The target is the large ribosomal subunit protein uL24 from Candidatus Marsarchaeota.

Target sequence: MVLSAKPSKQRKALYNLPWHKAIKLMSAPLSKELRQRFSVKSIPVRVNDSVKIVSGGYKGRSGKVVRVDVKRRLVFIEGITEMSQKGKTKLVGIHVSNIMITKLDLSDKYRRQILERKGVSAEIIQKEIEEAEKAESQSKSTTTQSQSKEQTEIEKEVHG

Starting binder sequence: DEEFLENLSPEMEEMFEEFLDEMEETYAEMEEEGYSEEDIMYYMYGYFDVFLEELKEAQEAEQ

In silico complex, binder last:
Amino acid sequence: MVLSAKPSKQRKALYNLPWHKAIKLMSAPLSKELRQRFSVKSIPVRVNDSVKIVSGGYKGRSGKVVRVDVKRRLVFIEGITEMSQKGKTKLVGIHVSNIMITKLDLSDKYRRQILERKGVSAEIIQKEIEEAEKAESQSKSTTTQSQSKEQTEIEKEVHG
Amino acid sequence: DEEFLENLSPEMEEMFEEFLDEMEETYAEMEEEGYSEEDIMYYMYGYFDVFLEELKEAQEAEQ
């Protein structure tokens, strides 16, 4: 005999969780090319996505998201800064309603899984990952050194 | 939208139970991989949002 009220309560709890509402409000539309390629209209913005500002004082600017503020619904974009007091630069918070996603960061397997569940083909996802890897390898020279440095530090700690 | 969740058929209820199991497993995997609570909630939203669309389509197909 199935106990009655439990499944309905669980479903309501998941749907009404504060985080669910907060993350939903971080959604930005995809560019025309991305919508055609992925068949997805909008998605919550993540760090490392590329975006274009489509309204407001910074309209026309674009860049990679380096930080998000879910509470204020702001994104902070690489290279979009302003001077604070006396020559210090800081990133400008751009409201998510003023941006459009132009490139998705697909390095994370969980994001890829969500897109696959939305019906995006594995071929399209793999093609996008390969394009991102090409772009990174053109500026790659520091990655190998960082890996070597990390191994050396680990050996130091063990022998310390 | 909440009304449709209260009146699921037995088949749709089974789908929802399977989804909850999947979510629990995914949550545990992400914790073990070192994801922050905030990042986990971000991805749980994505899974939940997609599931709700799948469930709604399945309910409409039963008509």
């Amino acid at each position: 005999m199935v106990l009655s009220a439990k499944p309905s309560k669980q479903r309501k709890a998941l749907y009404n969780l504060p985080w669910h509402k907060a993350i939903k409000l971080m959604s930005a539309p995809l560019s025309k090319e991305l919508r055609q390629r992925f068949s997805v209209k909008s998605i919550p913005v993540r760090v490392n996505d590329s975006v274009k500002i489509v309204s407001g004082g910074y309209k026309g600017r674009s860049g990679k998201v380096v930080r998000v503020d879910v509470k204020r619904r702001l994104v902070f974009i690489e290279g979009i800064t302003e001077m604070s007091q006396k020559g210090k630069t800081k990133l400008v918070g751009i409201h998510v309603s003023n941006i459009m996603i132009t490139k998705l960061d697909l390095s994370d397997k969980y994001r890829r899984q969500i897109l696959e569940r939305k019906g995006v083909s594995a071929e399209i996802i793999q093609k996008e990952i390969e394009e991102a890897e090409k772009a990174e390898s053109q500026s790659k020279s520091t990655t190998t050194q960082s890996q070597s440095k990390e191994q050396t530090e680990i050996e130091k700690e063990v022998h310390g | 939208d909440e009304e449709f969740l209260e009146n699921l058929s037995p088949e749709m209820e089974e789908m929802f139970e399977e989804f909850l199991d999947e979510m629990e497993e995914t949550y545990a995997e992400m914790e073990e991989e070192g994801y922050s609570e905030e990042d986990i909630m971000y991805y749980m939203y994505g899974y939940f949002d997609v599931f709700l669309e799948e469930l709604k389509e399945a309910q409409e197909a039963e008509q």

Every structure and every change in binding described here is a computational prediction, not an experimental observation.

## Design 1: both helices

What happens when the starting binder takes L20H+E38D+Y43K+V50L?

Result: Computed binding falls sharply, and no reliable pose emerges. In the parent, Leu20 of the first helix rests on target Leu14. On the second helix, Tyr43 lies against target Tyr110 and Ile114, Val50 meets target Arg117 and Lys118, and Glu38 only grazes the target. Putting histidine and lysine into hydrophobic contacts is a plausible cost, though the mutations cannot be separated.

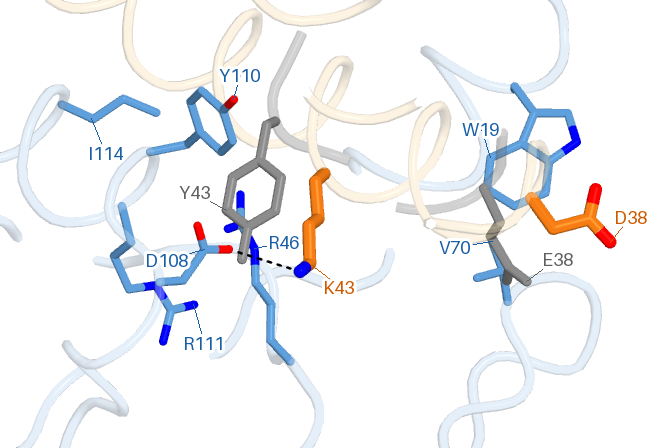
Y43K and E38D are shown with target residues including Val70, Tyr110 and Ile114, with old side chains gray, new ones orange and the target's residues blue. Only one of the repeated predictions is pictured each time, with dashes for its possible hydrogen bonds; a bond that most other predictions lack is treated as absent in the text.

## Design 2: the second helix

How does the binder respond to E38R+D39W+Y47L+F48W?

Result: Computed binding goes down, leaving the pose uncertain. The parent's Asp39 forms a salt bridge with target Arg46, which tryptophan cannot make, and an arginine next door may repel that same residue. Larger and smaller side chains also replace the binder's Phe48, against target Leu14, Tyr15 and His20, and its Tyr47, against target Ile114.

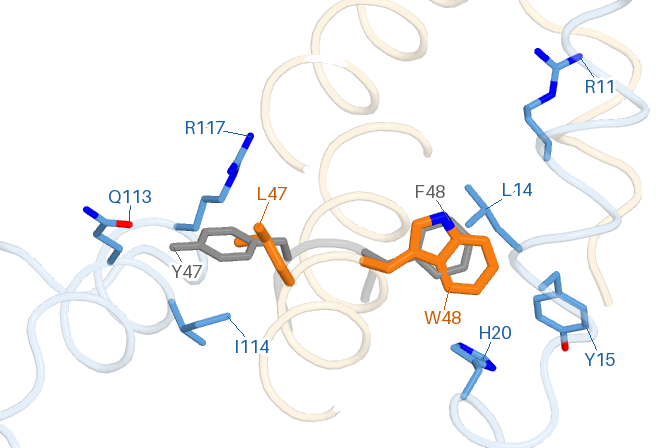
F48W and Y47L appear with target Leu14, Tyr15, His20 and Ile114.

## Design 3: leucine and methionine

What does E6L+L20M do?

Result: Computed binding is essentially unchanged, so the starting binder remains the parent. In its N-terminal loop, Glu6 gives up a salt bridge with target Lys12, and the new leucine touches target Ser8. Met20 takes over the contact with target Leu14. The salt bridge seems dispensable, as exposed ones often are.

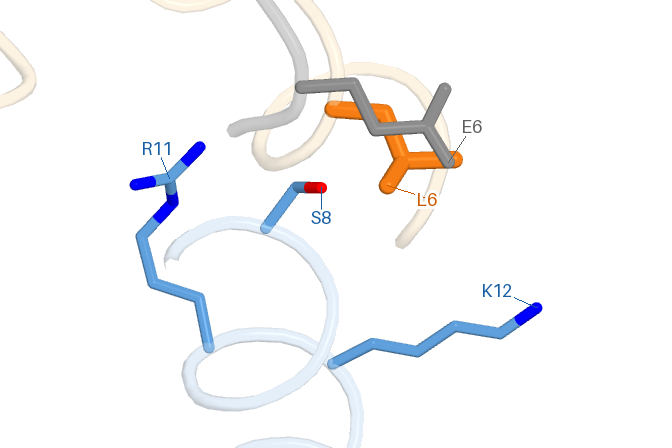
E6L is drawn with target Ser8, Arg11 and Lys12.

## Design 4: the loop and both helices

And if that pair is extended to E2Y+E6L+L20M+I40K?

Result: Computed binding rises sharply, and this design becomes the parent. Glu2 lay against target Tyr15 and hydrogen-bonded to target Asn16. Tyr2 instead packs against target Leu14 and His20 and hydrogen-bonds to the histidine, using both its ring and its polar character. The binder's Tyr43 also gains a hydrogen bond to target Arg46.

Since E6L+L20M did little alone, the gain probably depends on E2Y, I40K or both. Tyr2 is the likelier source, because position 40 has no lasting target contact before or after.

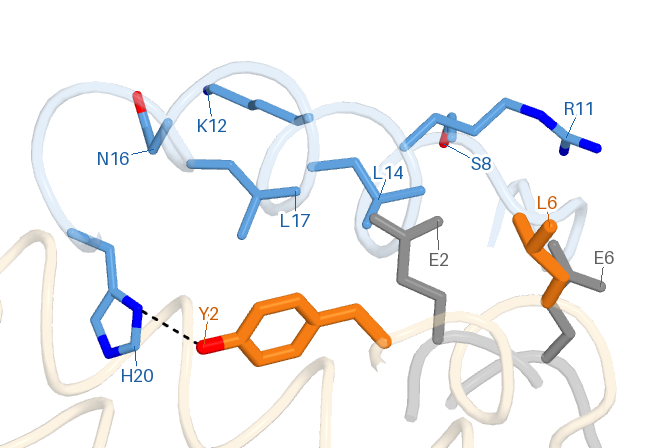
E2Y and E6L are shown near target Lys12, Leu14, Asn16 and His20.

## Design 5: the loop and first helix

Where does L5H+E13N+T26I+E33I take the new parent?

Result: There is a large drop in computed binding, with no dependable pose. The binder's Leu5 and Glu13 had little or no contact, but Thr26 and Glu33 both lay against target Tyr110. Glu33 also hydrogen-bonded to that tyrosine and paired with target Lys109. Isoleucine can do neither, which makes E33I a leading suspect.

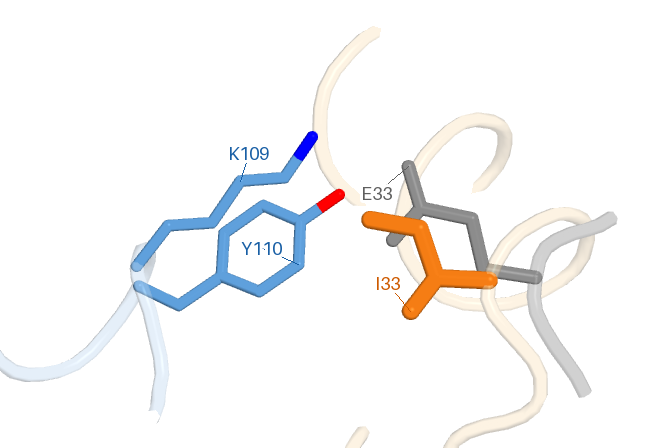
E33I, with the variant laid onto the parent's pose, is shown beside target Lys109 and Tyr110.

## Design 6: two acidic positions

What follows from E33R+D49V?

Result: Again computed binding goes far down, and the binder cannot be placed with confidence. Arg33 puts a positive charge where glutamate paired with target Lys109, so repulsion is a reasonable inference. The binder's Asp49 only brushed target Lys118, but losing it also removes negative charge facing a basic surface.

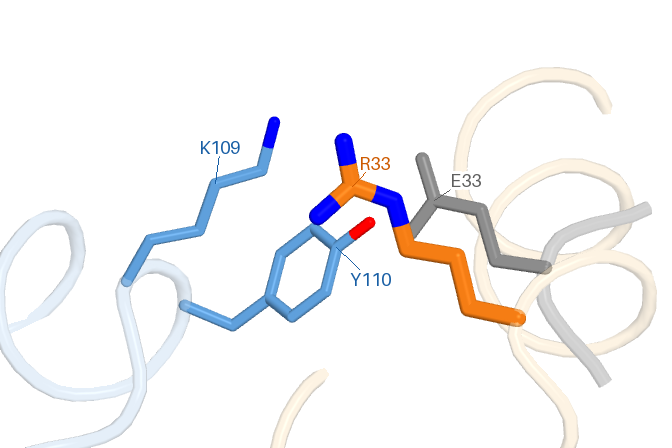
E33R is drawn with target Lys109 and Tyr110.

## Design 7: two prolines

How does the second helix take D39P+G46P?

Result: Computed binding drops steeply, and no trustworthy pose remains. Pro39 cannot make the salt bridge to target Arg46. The binder's Gly46, which just touched target Ile114, sits mid-helix, where proline breaks backbone hydrogen bonding and could distort the whole binding face.

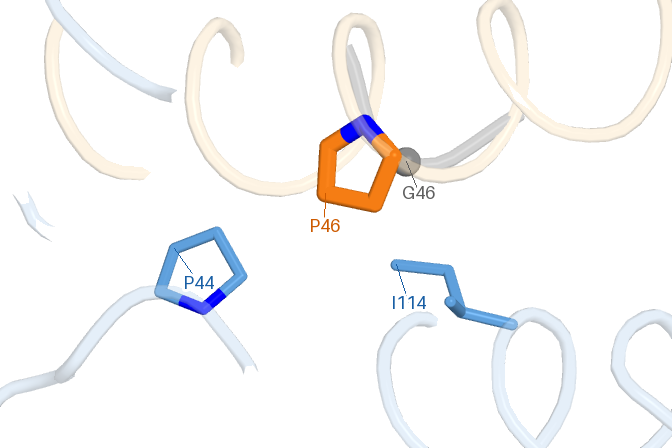
G46P appears with target Pro44 and Ile114.

## Design 8: neutral side chains

What is the effect of Y2Q+E17Q+E24V+D39A?

Result: The loss in computed binding is large, and the pose is unresolved. The binder gives up the ring that met target Leu14 and His20, along with the acid that paired with target Arg46. Its Glu17 and Glu24 had no stable contacts, although their charge may help attract this basic target.

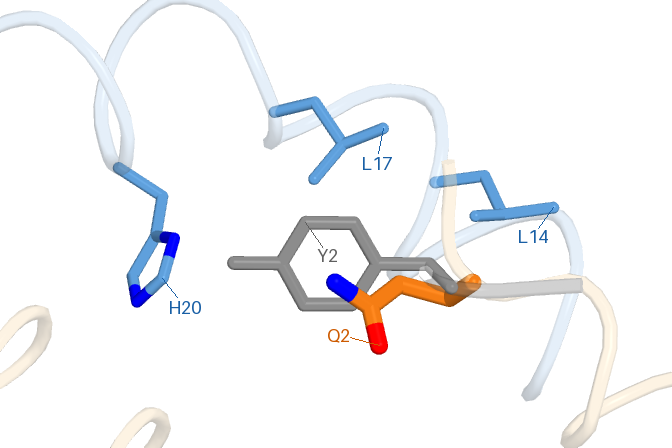
Y2Q, with the variant laid onto the parent's pose, is shown near target Leu14, Leu17 and His20.

## Design 9: near the two ends

What about F4I+K56E, in the loop and the second helix?

Result: Computed binding goes up, and both mutations pass into the parent. Neither position holds a target contact before or after, so direct contacts do not explain the gain. The binder's Glu53 does acquire a salt bridge with target Lys118, and swapping lysine for glutamate may suit the target's positive charge.

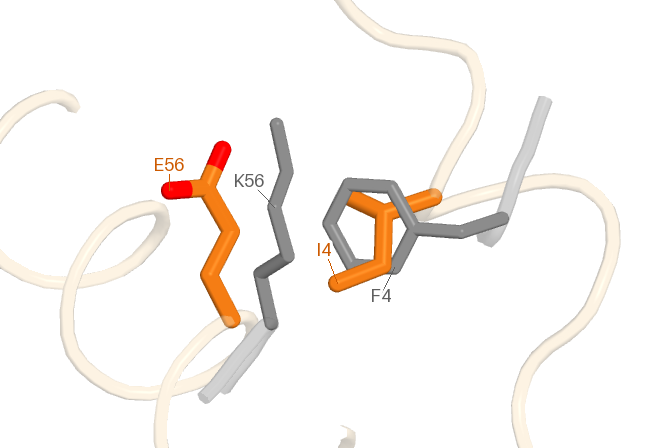
F4I and K56E are shown, with no target residue close enough to be drawn.

## Design 10: arginine and leucine

How does E32R+Y47L compare with this parent?

Result: Computed binding holds about level, and the pair is not kept. The binder's Tyr47 packed against target Tyr110 and Ile114 and hydrogen-bonded to target Gln113. Leu47 loses that bond but packs against Gln113 and Ile114, while position 32 stays out of contact. The pose shifts, bringing the binder's Phe19 onto target Arg117 and its Tyr43 off Ile114, so gains and losses may cancel.

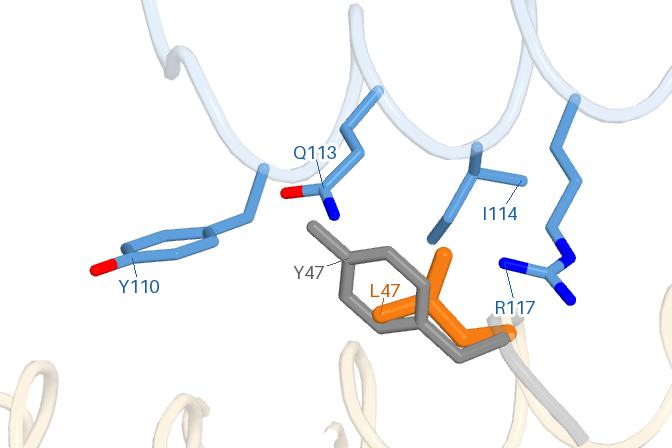
Y47L is drawn among target Tyr110, Gln113, Ile114 and Arg117.

## Design 11: aromatic and acidic positions

What comes of F16N+E17M+E29Q+Y43W?

Result: This time computed binding goes down, and the pose moves. The binder's Phe16 covered target Gln10, Arg11 and Leu14, whereas the small, polar Asn16 merely skims Arg11. Trp43 keeps target Tyr110 and Ile114 and hydrogen-bonds to target Gln113, but loses tyrosine's contacts with target Arg46, Asp108 and Arg111. Either change could outweigh those at the binder's marginal positions 17 and 29.

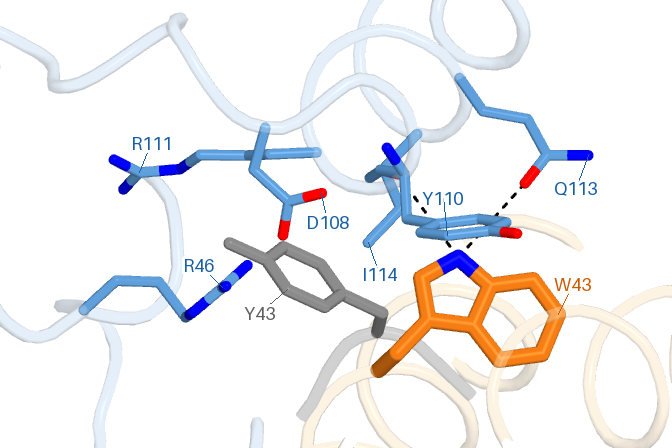
Y43W is shown with target Arg46, Asp108, Tyr110, Arg111, Gln113 and Ile114.

## Design 12: three rings and the first residue

What happens with D1G+Y43M+Y45N+F48M?

Result: Computed binding sinks a long way. Met43 keeps much of the tyrosine's packing but cannot hydrogen-bond to target Arg46. Asn45 still reaches target His20 and Ile23 but loses Lys24 and Pro44, and Met48 leaves target Leu14 and His20 for Trp19. The binder's Asp1 had hardly any contact to lose. Smaller or more flexible side chains probably cover this surface less well than rings.

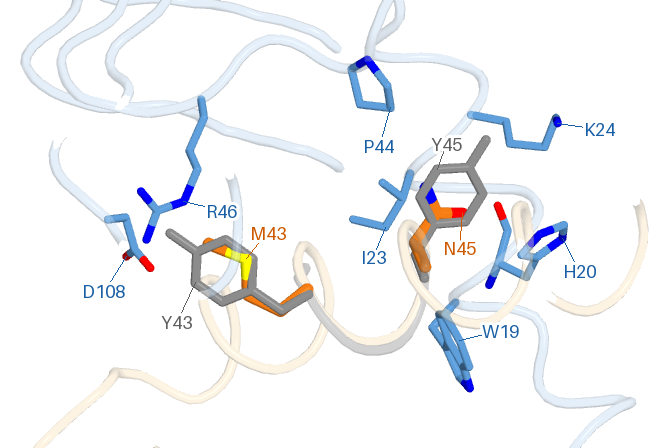
Y43M and Y45N appear with target residues including His20, Ile23, Lys24, Pro44 and Arg46.

## Design 13: positions 44 and 59

What does the second helix make of M44I+Q59R?

Result: Computed binding declines. Neither original residue had a persistent target contact; Ile44 now brushes target Leu14, and Arg59 remains out of contact. The binder's Tyr45 trades target Lys24 and Pro44 for Leu14, and its Phe16 leaves target Gln10. These rearrangements offer no clear cause.

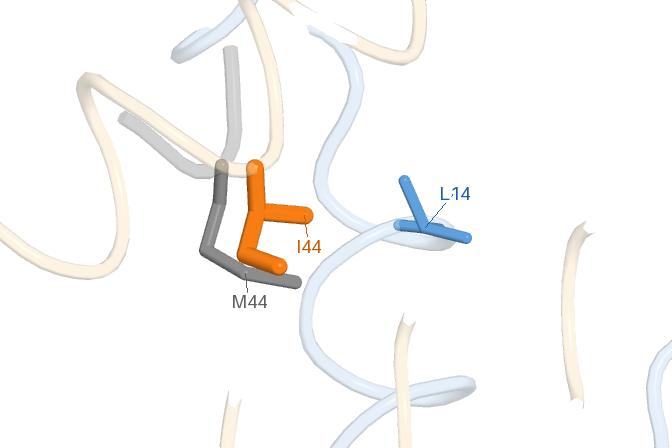
M44I is drawn beside target Leu14.

## Design 14: along the second helix

And the same pair within M44I+Y47L+E53D+Q59R?

Result: Up goes computed binding, and this design becomes the parent. Leu47 packs against target Gln113, Ile114 and Arg117, while the shorter Asp53 loses the salt bridge to target Lys118. Ile44 and Arg59 have no regular contacts. Elsewhere, the binder's Phe19 meets target Arg117, its Tyr45 hydrogen-bonds to the backbone of target Asn16, and its Asp49 to target His20.

Adding Y47L and E53D thus reverses the previous loss. Yet Y47L with E32R changed little, so the benefit seems to depend on the combination.

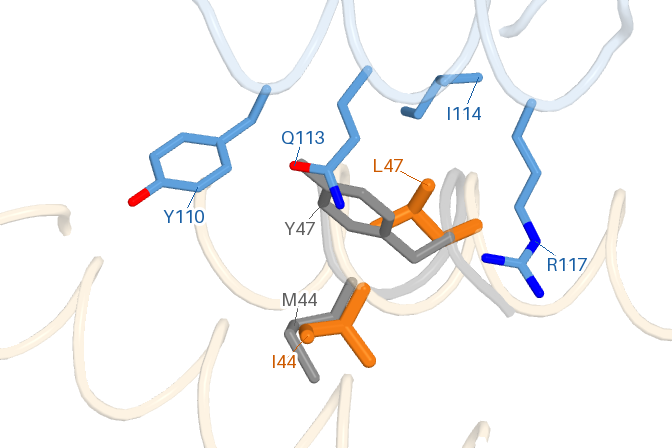
Y47L and M44I are shown with target Tyr110, Gln113, Ile114 and Arg117.

## Design 15: four contact positions

How does F16I+M20K+D39S+F48T fare?

Result: A steep fall in computed binding comes with no credible pose. In the parent, Phe16 touches target Gln10, Met20 lies against target Lys9 and Ala13, and Phe48 meets target Leu17 and His20. The mutations remove both rings, put a positive charge by Lys9 and abolish the salt bridge to target Arg46. Any of these could contribute.

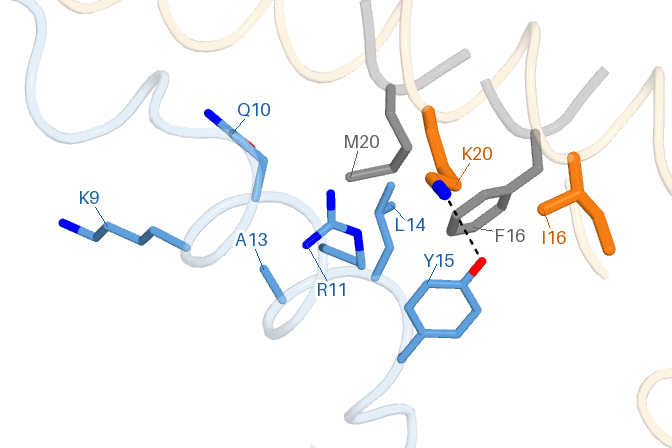
M20K and F16I are drawn with target residues including Lys9, Gln10 and Ala13.

## Design 16: moving phenylalanines

What about M20F+E24D+Y43F+F48S?

Result: Computed binding ends up far lower, in a shifted pose. Phe43 retains the tyrosine's packing but lacks the hydroxyl to bond with target Arg46. Ser48 loses target Leu17 and His20 and only grazes Leu14. Phe20 moves to target Gln10, Arg11 and Leu14, and Asp24 loses a faint contact with target Lys9. The new ring apparently cannot make up for the losses.

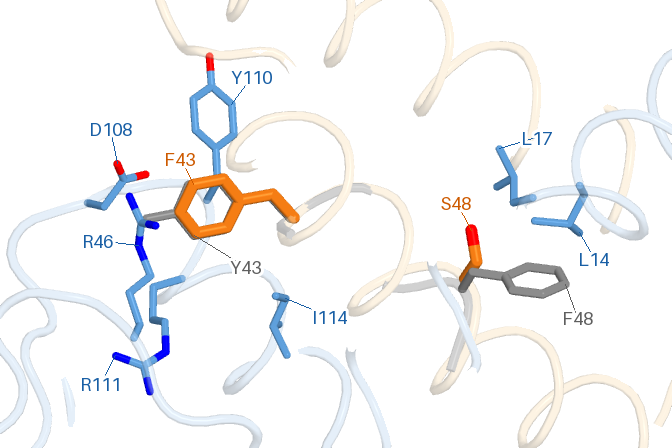
Y43F and F48S appear with target residues including Leu14, Leu17, Arg46 and Tyr110.

## Design 17: polar and nonpolar swaps

What does E13F+F19L+E29V+L52D bring?

Result: Computed binding goes down by a wide margin, although Asp52 forms a new salt bridge with target Lys24. The pose shifts, and the binder's Tyr2 loses target Leu17 and His20. Leu19 scarcely reaches target Arg117, where phenylalanine had packed, and Phe13 and Val29 make only glancing contacts. Added charge pairing does not seem to replace the lost aromatic contacts.

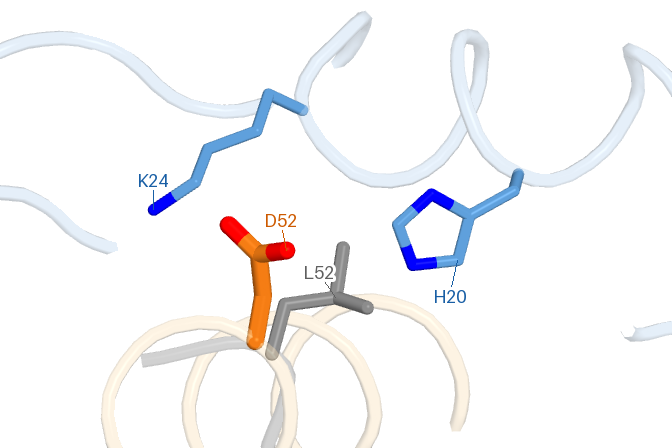
L52D is shown near target His20 and Lys24, with the parent laid onto the new pose.

## What the target wants

Design 14 is the best overall, with computed binding far above that of the starting binder. It carries E2Y+F4I+E6L+L20M+I40K+M44I+Y47L+E53D+K56E+Q59R.

Final sequence: DYEILLNLSPEMEEMFEEFMDEMEETYAEMEEEGYSEEDKMYYIYGLFDVFLDELEEAREAEQ

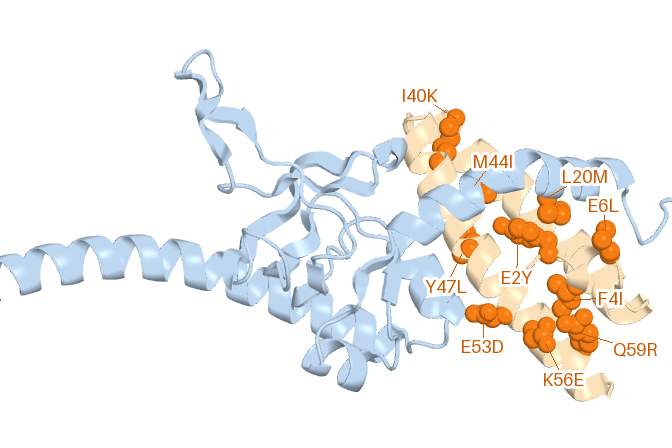
The whole final complex is shown with the target pale blue, the binder pale orange and side chains that differ from the start as orange spheres.

The predictions favor aromatic rings at binder positions 2, 45 and 48, around target His20, and at 16 and 19, against target Gln10 and Arg117. At 43 they favor tyrosine, which both packs against target Tyr110 and hydrogen-bonds to target Arg46. Leucine serves at 47, beside target Ile114. The binder's Tyr35 and Tyr42, never varied, add packing and hydrogen bonds near target Asp108 and Val45.

They also favor acids facing the target's basic residues: binder Asp39 with Arg46, Glu33 with Lys109, and Glu22 and Glu54 with Arg117. Every design that replaces Glu33, Asp39, Tyr43 or Phe48 lowers computed binding, though always alongside other mutations, so their individual roles remain inferred.

The predictions argue against shrinking the rings around target His20, placing positive charge opposite target lysines, putting proline within the second helix, or trading aromatic packing for an extra salt bridge.